Editing a nanobody against a copper-binding protein

The binder covered a patch of strands and loops on a copper-binding protein from Rhodobacterales, a surface of aromatic and charged side chains with stretches of accessible backbone. The binder was a 122-residue nanobody whose CDR2, CDR3 and framework all met this patch. Every structure and binding outcome here came from computation, and none was measured.

Target sequence: MTISTRRQFLQLATGLLAAPALIRSAHAAGHVRLPVTIQNFAFAPADVELGAGDFVVFTNADGAPHTATANDGFFDSGRLNQGDSFEVRMTDAGEFTYFCQFHPNMTGVIRVT

Starting nanobody: QVQLQESGGGLVQPGGSLRLSCSASGSISSLDTMGWYRQALGKQRELVANIESGGDPRYIDSVKGRFTISRDNAKNMVYLQMNSLKPEDTAVYFCNAQEYSGSIRINPKRYWGQGTQVTVSS

The two are predicted to dock like this:
Amino acid sequence: MTISTRRQFLQLATGLLAAPALIRSAHAAGHVRLPVTIQNFAFAPADVELGAGDFVVFTNADGAPHTATANDGFFDSGRLNQGDSFEVRMTDAGEFTYFCQFHPNMTGVIRVT
Amino acid sequence: QVQLQESGGGLVQPGGSLRLSCSASGSISSLDTMGWYRQALGKQRELVANIESGGDPRYIDSVKGRFTISRDNAKNMVYLQMNSLKPEDTAVYFCNAQEYSGSIRINPKRYWGQGTQVTVSS
């Protein structure tokens, strides 16, 4: 049991980043490719919702190295140096909390419906 | 298909040591990150330690200095040396491995072992 995504009501994630552009660049037809930027020692957005089969793309914009590591092992980017990206398809419904192993107070959550 | 099998769990007194081993077998093309997760009774599964194929071992704070992860890429093995064990380390320990296709880290396949019980009690 980790972070509730209700706290921010980001609404965000699913429609946020100019959804038409994400749809046009999606790896699978009809699925969203949601960017999460790692910057200033934070995941942005930190709290996202998406549908089963959608993708999350982490990109490290900080000079410091980071990871995106799911607490339950669903995904682990490994070390991301500046400019590195990690993409994962979220195939299972559920809540997936994650953090940076170098900076454990950096956390996020992905909700998949 | 990749199959993971753990060994080395058991009952040990506080302060004791155990060494966990995990072997990967089957149709292996390229394993990247391998690691150990644990699940204590009534708790969610949590990362313990992981290591990329090129090295770079990482640990959660509660095990730093006590646990050491290592791997043998030629044998597709990962190990967890657990020293100075505490009752709080009691859990089922699961091996995990990721397998990528291509050079960009996209949508890795993930594999889990069956788990091995570690019990630390006086």

Residues are numbered sequentially along each chain, not by an antibody scheme. Each step edited the nanobody and was compared with the parent sequence, meaning the best design up to that point.

Step 1. R105I+R110K was predicted to bind much more weakly and was dropped. In CDR3, Arg105 had hydrogen-bonded to the backbone of target Ser77 and Arg79 and rested against Phe86, while Arg110 had bonded to the target's Phe74 backbone. Isoleucine has no side-chain donor and lysine has fewer than arginine, so either edit could have contributed. The variant could not be placed reliably.

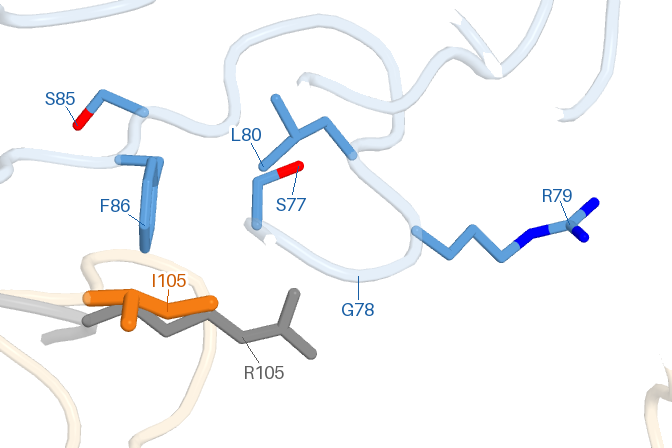
R105I near target Ser77, Arg79 and Phe86, with the old side chain gray, the new one orange and target residues blue. Only one of the repeated predictions is pictured each time, with dashes for its possible hydrogen bonds; the text follows the consensus of the predictions, so the two can differ.

Step 2. Q98I, in CDR3, was favored by the calculation and became the parent sequence. Gln98 had touched target Asp76 and hydrogen-bonded to its backbone. Isoleucine gave up the bond but lay against both Asp76 and Phe75, suggesting that nonpolar contact was worth more here. Elsewhere, the binder's Thr33 replaced Asn50 as a hydrogen-bond partner of target Asp76.

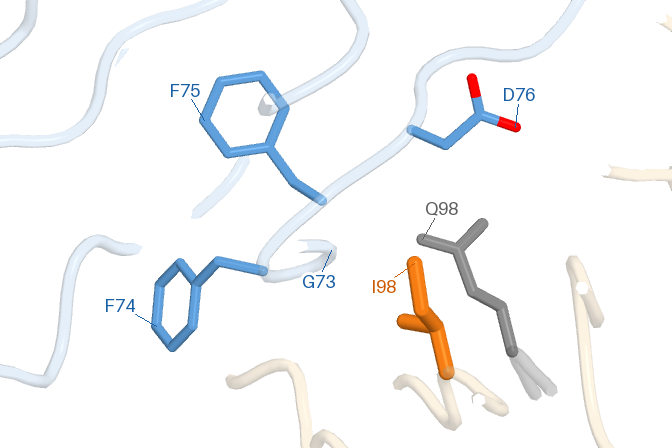
Q98I beside target Phe75 and Asp76.

Step 3. E52D+P108T ranked worse and was set aside. Glu52 in CDR2 had lain against target Gly78 and bonded to the Arg79 backbone, and the shorter aspartate only grazed them. In CDR3, Pro108 had nestled against target Phe74 and Val88, which threonine hardly reached. Both contacts thinned, so the cost could not be divided.

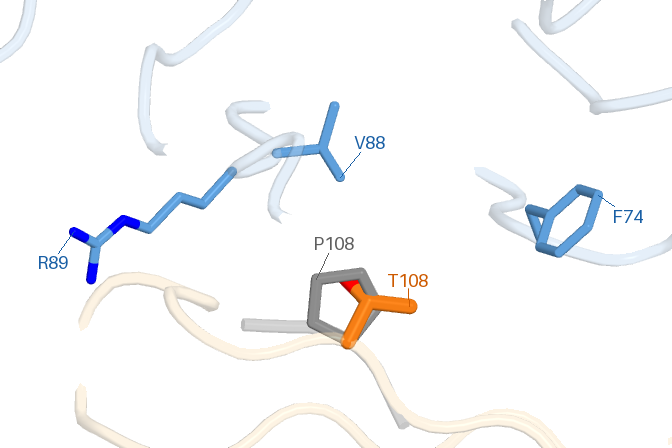
P108T near target Phe74, Val88 and Arg89.

Step 4. Y100S+R105L was predicted to weaken binding greatly, leaving the parent unchanged. These CDR3 residues had both leaned on target Phe86, with Tyr100 bonding to the target backbone at Asp76 and Arg105 at Ser77. Serine removed the ring and leucine the polar tip, probably stripping support from this strand. No dependable arrangement emerged.

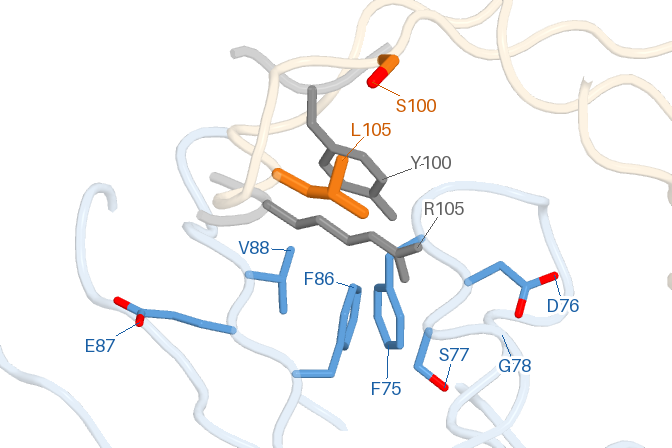
Y100S+R105L near target Asp76, Ser77 and Phe86.

Step 5. I98T was strongly disfavored and was not kept. Ile98 had sat against target Phe75 and Asp76, whereas the variant found no settled position. Threonine is branched like isoleucine but smaller and more polar, so branching alone apparently did not suffice.

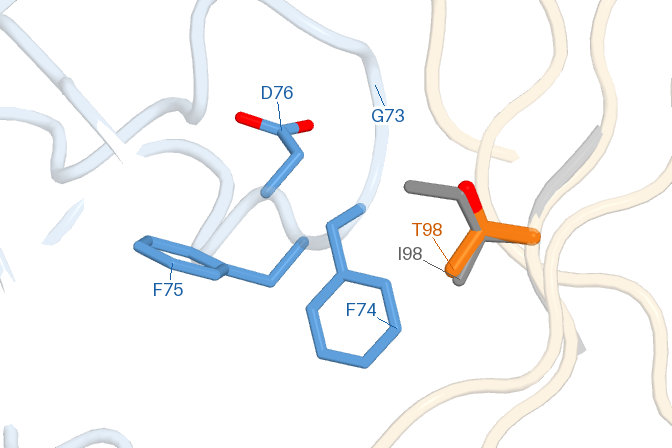
I98T overlaid on the parent pose, near target Phe75 and Asp76.

Step 6. I106A+N107S ranked far worse and was discarded. In CDR3, Ile106 had touched target Phe55 and Asn107 had hydrogen-bonded to target Arg89. Shortening both side chains may have cost nonpolar surface and polar reach together, although the modelled complex was too uncertain to show it.

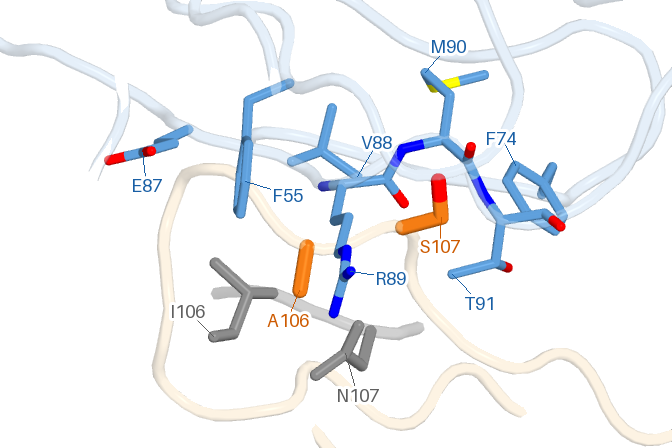
I106A+N107S overlaid on the parent pose, near target Phe55, Glu87 and Arg89.

Step 7. I104R+N107L was predicted to bind far more weakly, and the parent stayed. Ile104, in CDR3, had no lasting target contact, while leucine at 107 could not offer asparagine's side-chain hydrogen bonding toward target Arg89. That loss was one plausible cause, but the variant had no reliable placement and the added charge might also have mattered.

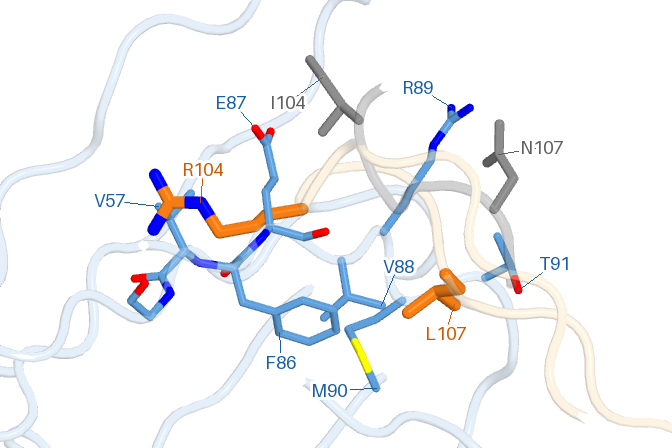
I104R+N107L overlaid on the parent pose, near target Phe86, Glu87 and Arg89.

Step 8. R58P+Y100E was disfavored by the calculation and dropped. Arg58 in CDR2 had formed a salt bridge with target Asp76, bonded to Gln101 and touched Phe102; proline kept only a contact with Gln101. Glu100 lost tyrosine's hold on target Asp76 and Phe86 and merely brushed Ser77 and Gly78. The binder shifted, and the bonds it gained elsewhere apparently did not compensate.

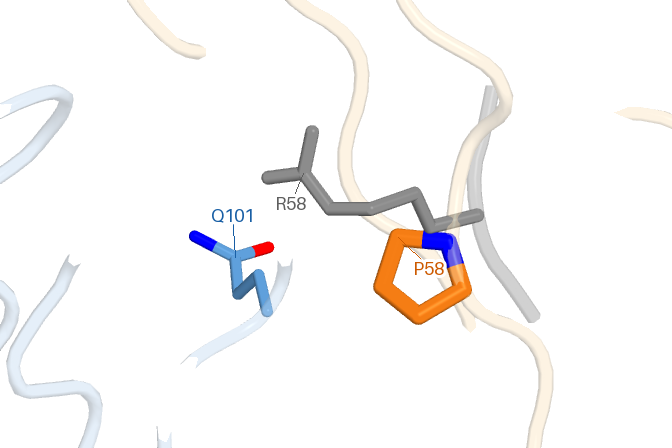
R58P near target Gln101, with the earlier binder overlaid on the new pose.

Step 9. I106S+R110M ranked much worse and was not carried forward. Serine removed the nonpolar side chain that had met target Phe55. Methionine could not repeat Arg110's salt bridge and hydrogen bond to target Asp72. With no trustworthy model of the complex, this step alone could not separate the two effects.

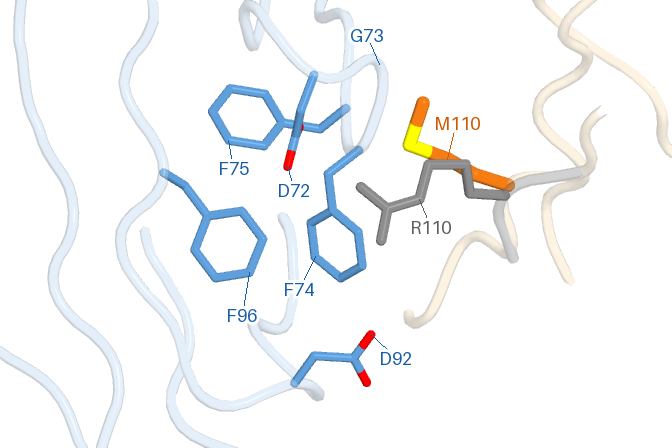
R110M overlaid on the parent pose, near target Asp72, Gly73 and Phe74.

Step 10. I104M+R110M was predicted to strengthen binding and became the parent sequence. Position 104 had no steady target contact before or after. Met110 traded arginine's bonds to target Asp72 for contact with Phe75, a suitable partner for a flexible nonpolar chain. The binder shifted, Tyr100 gained bonds to the target backbone at Ser77 and Gly78, and Asn50 regained target Asp76 from Thr33. Neither edit was isolated, but the shared R110M pointed to I106S as the likelier problem in step 9.

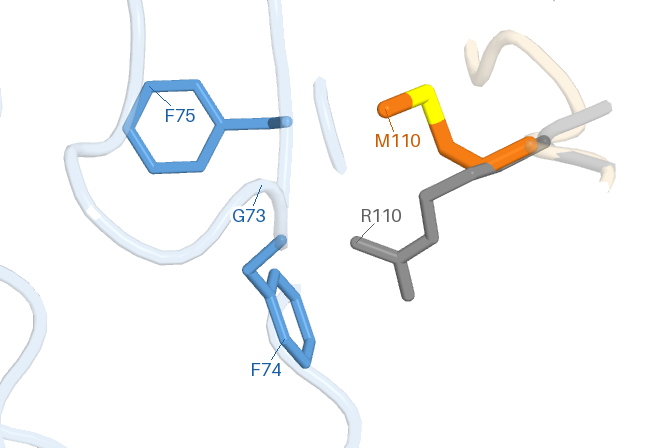
R110M near target Gly73, Phe74 and Phe75, with the earlier binder overlaid on the new pose.

Step 11. R105H was predicted to bind more weakly and was left behind. Arg105 had bonded to the backbone of target Ser77 and paired its own backbone with Glu87. Histidine only skimmed target residues Ser85 to Glu87. Its short ring probably could not span the two strands as arginine did.

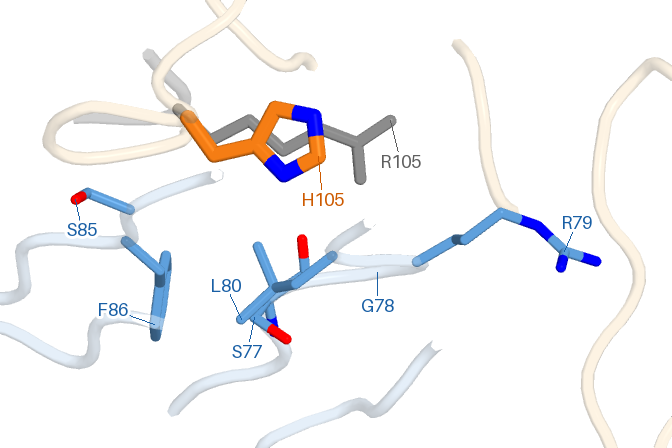
R105H near target Ser77, Ser85 and Phe86.

Step 12. E52Y+I98N was heavily disfavored, so the parent remained. Glu52 had bonded to the backbone of target Arg79, and Ile98 had rested on target Asp76. The variant's position was unresolved. A small polar residue at 98 echoed step 5, though the bulky tyrosine could also have been responsible.

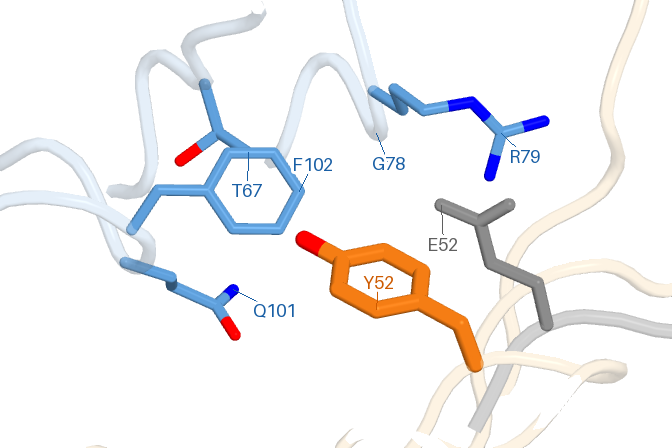
E52Y near target Gly78, Arg79 and Gln101.

Step 13. K109P was predicted to bind much more tightly and became the parent sequence. Neither residue at this CDR3 position held a steady target contact, but others in the loop gained some: Tyr100 with target Gly78, Arg105 with Leu80, and Ser103 through a backbone bond with Ser85. Framework Leu47 lost contact with target Gln101. Proline restricts the backbone, so it may have held the loop in a shape that suited the target's strands.

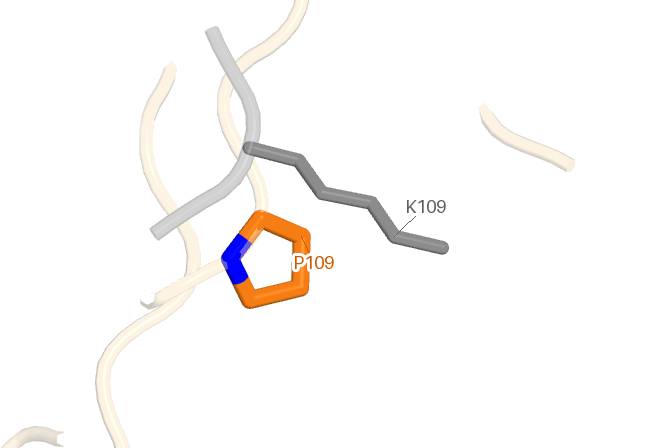
K109P, with no target residue close enough to be drawn.

Step 14. S103D+N107E ranked far worse and was dropped. In CDR3, Ser103 and Asn107 had paired backbone to backbone with target Ser85 and Glu87, and Asn107 had also bonded to the Arg89 backbone. Two new negative charges near target Asp84 and Glu87 may have been repelled, though no credible placement was available to confirm this.

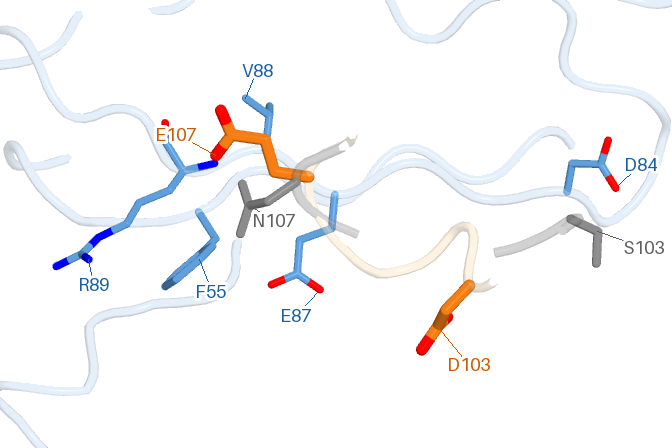
S103D+N107E overlaid on the parent pose, near target Asp84, Glu87 and Arg89.

Step 15. I98R was predicted to weaken binding sharply and was not retained. Arginine kept isoleucine's contact with target Asp76 and added a bond to its backbone, but formed no salt bridge. Meanwhile the binder's Tyr100 lost its bonds to target Asp76 and Ser77. The longer side chain seemed to gain its bond at a neighbor's expense.

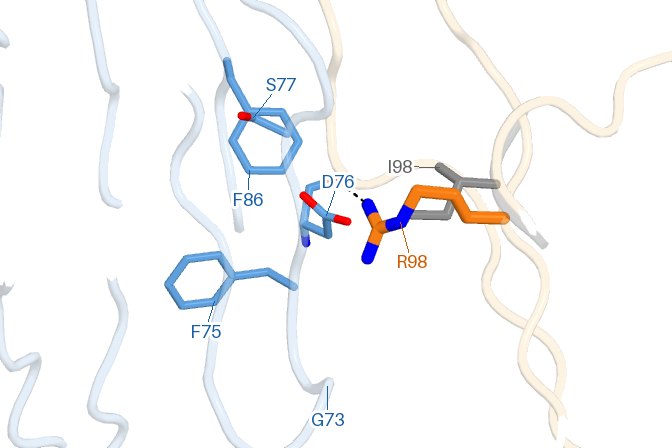
I98R near target Phe75, Asp76 and Ser77.

Step 16. R105H, now on the parent carrying Pro109, was strongly disfavored and discarded. Arg105 had been bonding to the target backbone at Ser77, Arg79, Ser85 and Glu87 while lying against Leu80 and Phe86. The histidine variant could not be positioned with confidence. The penalty exceeded that of step 11, perhaps because more now depended on the arginine.

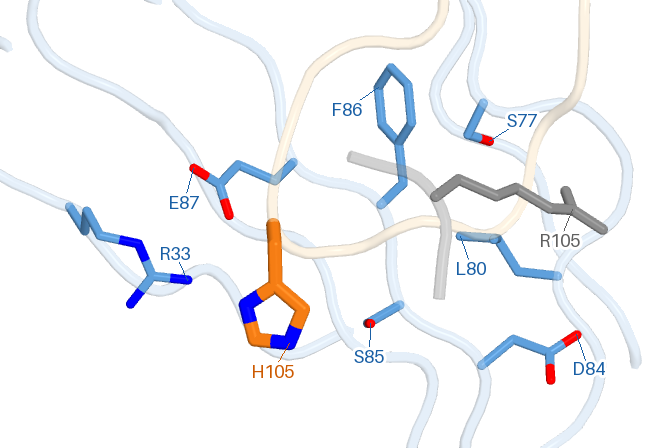
R105H overlaid on the parent pose, near target Ser77, Leu80, Phe86 and Glu87.

Step 17. T33V+Y100L ranked better and became the parent sequence. Position 33, in CDR1, only grazed target Asp76 and Gly78 with either residue. Leu100 kept a contact with target Ser77 but lost tyrosine's bonds to the backbone from Asp76 to Gly78, while framework Leu47 gained target Phe99. Those bonds were evidently dispensable here, but the contacts did not clearly explain the gain or assign it to one edit.

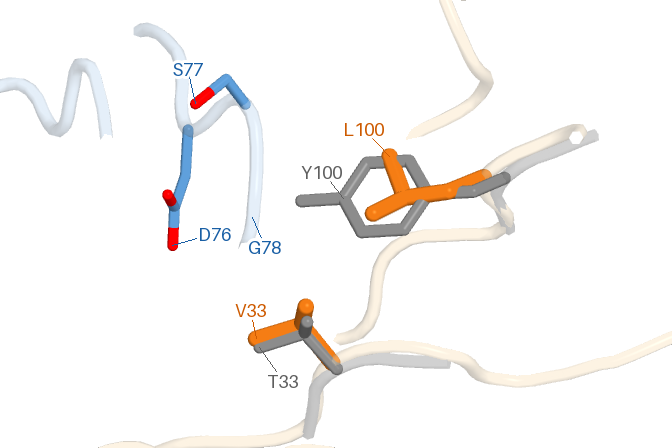
T33V+Y100L near target Asp76, Ser77 and Gly78.

Step 18. I106R was predicted to bind much more weakly, and the parent was kept. Ile106 had only lightly touched target Glu87. Instead of pairing with that acid, arginine ended up grazing target Arg79 as the binder shifted. Such slight contacts did not explain the loss; together with steps 6 and 9, it suggested that isoleucine might help shape the loop.

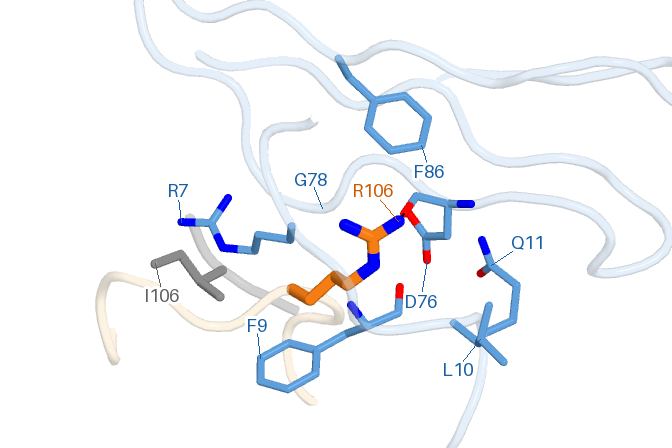
I106R near target Asp76, Gly78 and Phe86, with the earlier binder overlaid on the new pose.

Step 19. I98R, tried on the parent carrying Val33 and Leu100, ranked far worse and was dropped. Where isoleucine had touched target Asp76, arginine also met Phe75 and bonded to the Gly73 backbone. However, the binder's Met110 lost target Gly73 and Phe75, and Leu47 lost target Phe99. As in step 15, arginine appeared to displace useful neighboring contacts.

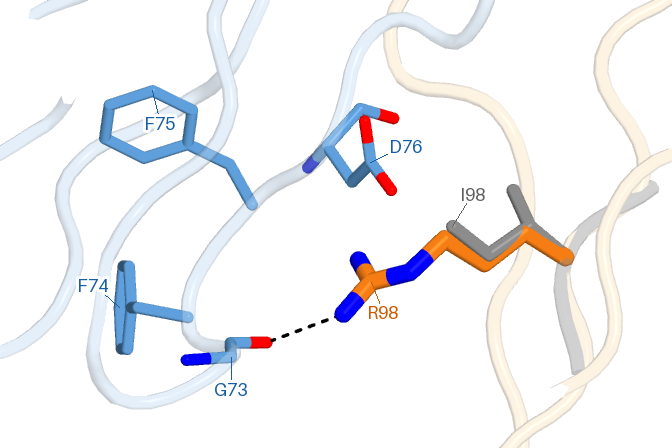
I98R near target Gly73, Phe75 and Asp76.

The best design overall was that of step 17, carrying T33V+Q98I+Y100L+I104M+K109P+R110M. It ranked far better than the starting nanobody, and its predicted interface was confident.

Final nanobody: QVQLQESGGGLVQPGGSLRLSCSASGSISSLDVMGWYRQALGKQRELVANIESGGDPRYIDSVKGRFTISRDNAKNMVYLQMNSLKPEDTAVYFCNAIELSGSMRINPPMYWGQGTQVTVSS

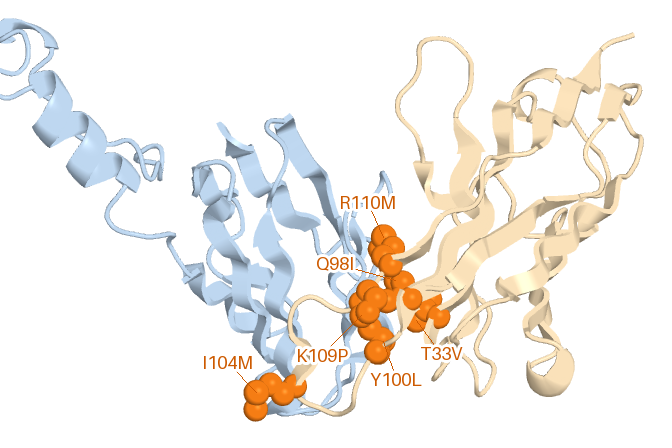
The whole final complex, with the target pale blue, the binder pale orange and side chains that differ from the start as orange spheres.

The predictions favored a CDR3 that paired with the target's backbone, through Ser103, Arg105 and Asn107 along target Ser85 to Arg89. Position 105 called for arginine's long reach, which in the final model also bonded to target Ser77 and Arg79, lay against Leu80 and Phe86, and formed a salt bridge with Asp84. Proline at 109 was favored without steady target contact, and isoleucine was best kept at 106.

Around target Gly73 to Ser77, the calculation preferred medium-sized nonpolar side chains: Ile98 on its own evidence, and Leu100 and Met110 as parts of paired edits. The binder's Asn50, Glu52 and Arg58 supplied polar contacts to target Asp76, Arg79 and Gln101, while framework Tyr37, Arg45, Leu47 and Trp112 covered the target loop from Asn71 to Gly73.

The changes to avoid, by these predictions, were threonine or arginine at 98, histidine at 105 and arginine at 106. Every variant that replaced Glu52, Arg58, Ser103, Asn107 or Pro108 was also disfavored, although each carried a second edit that could have caused the loss.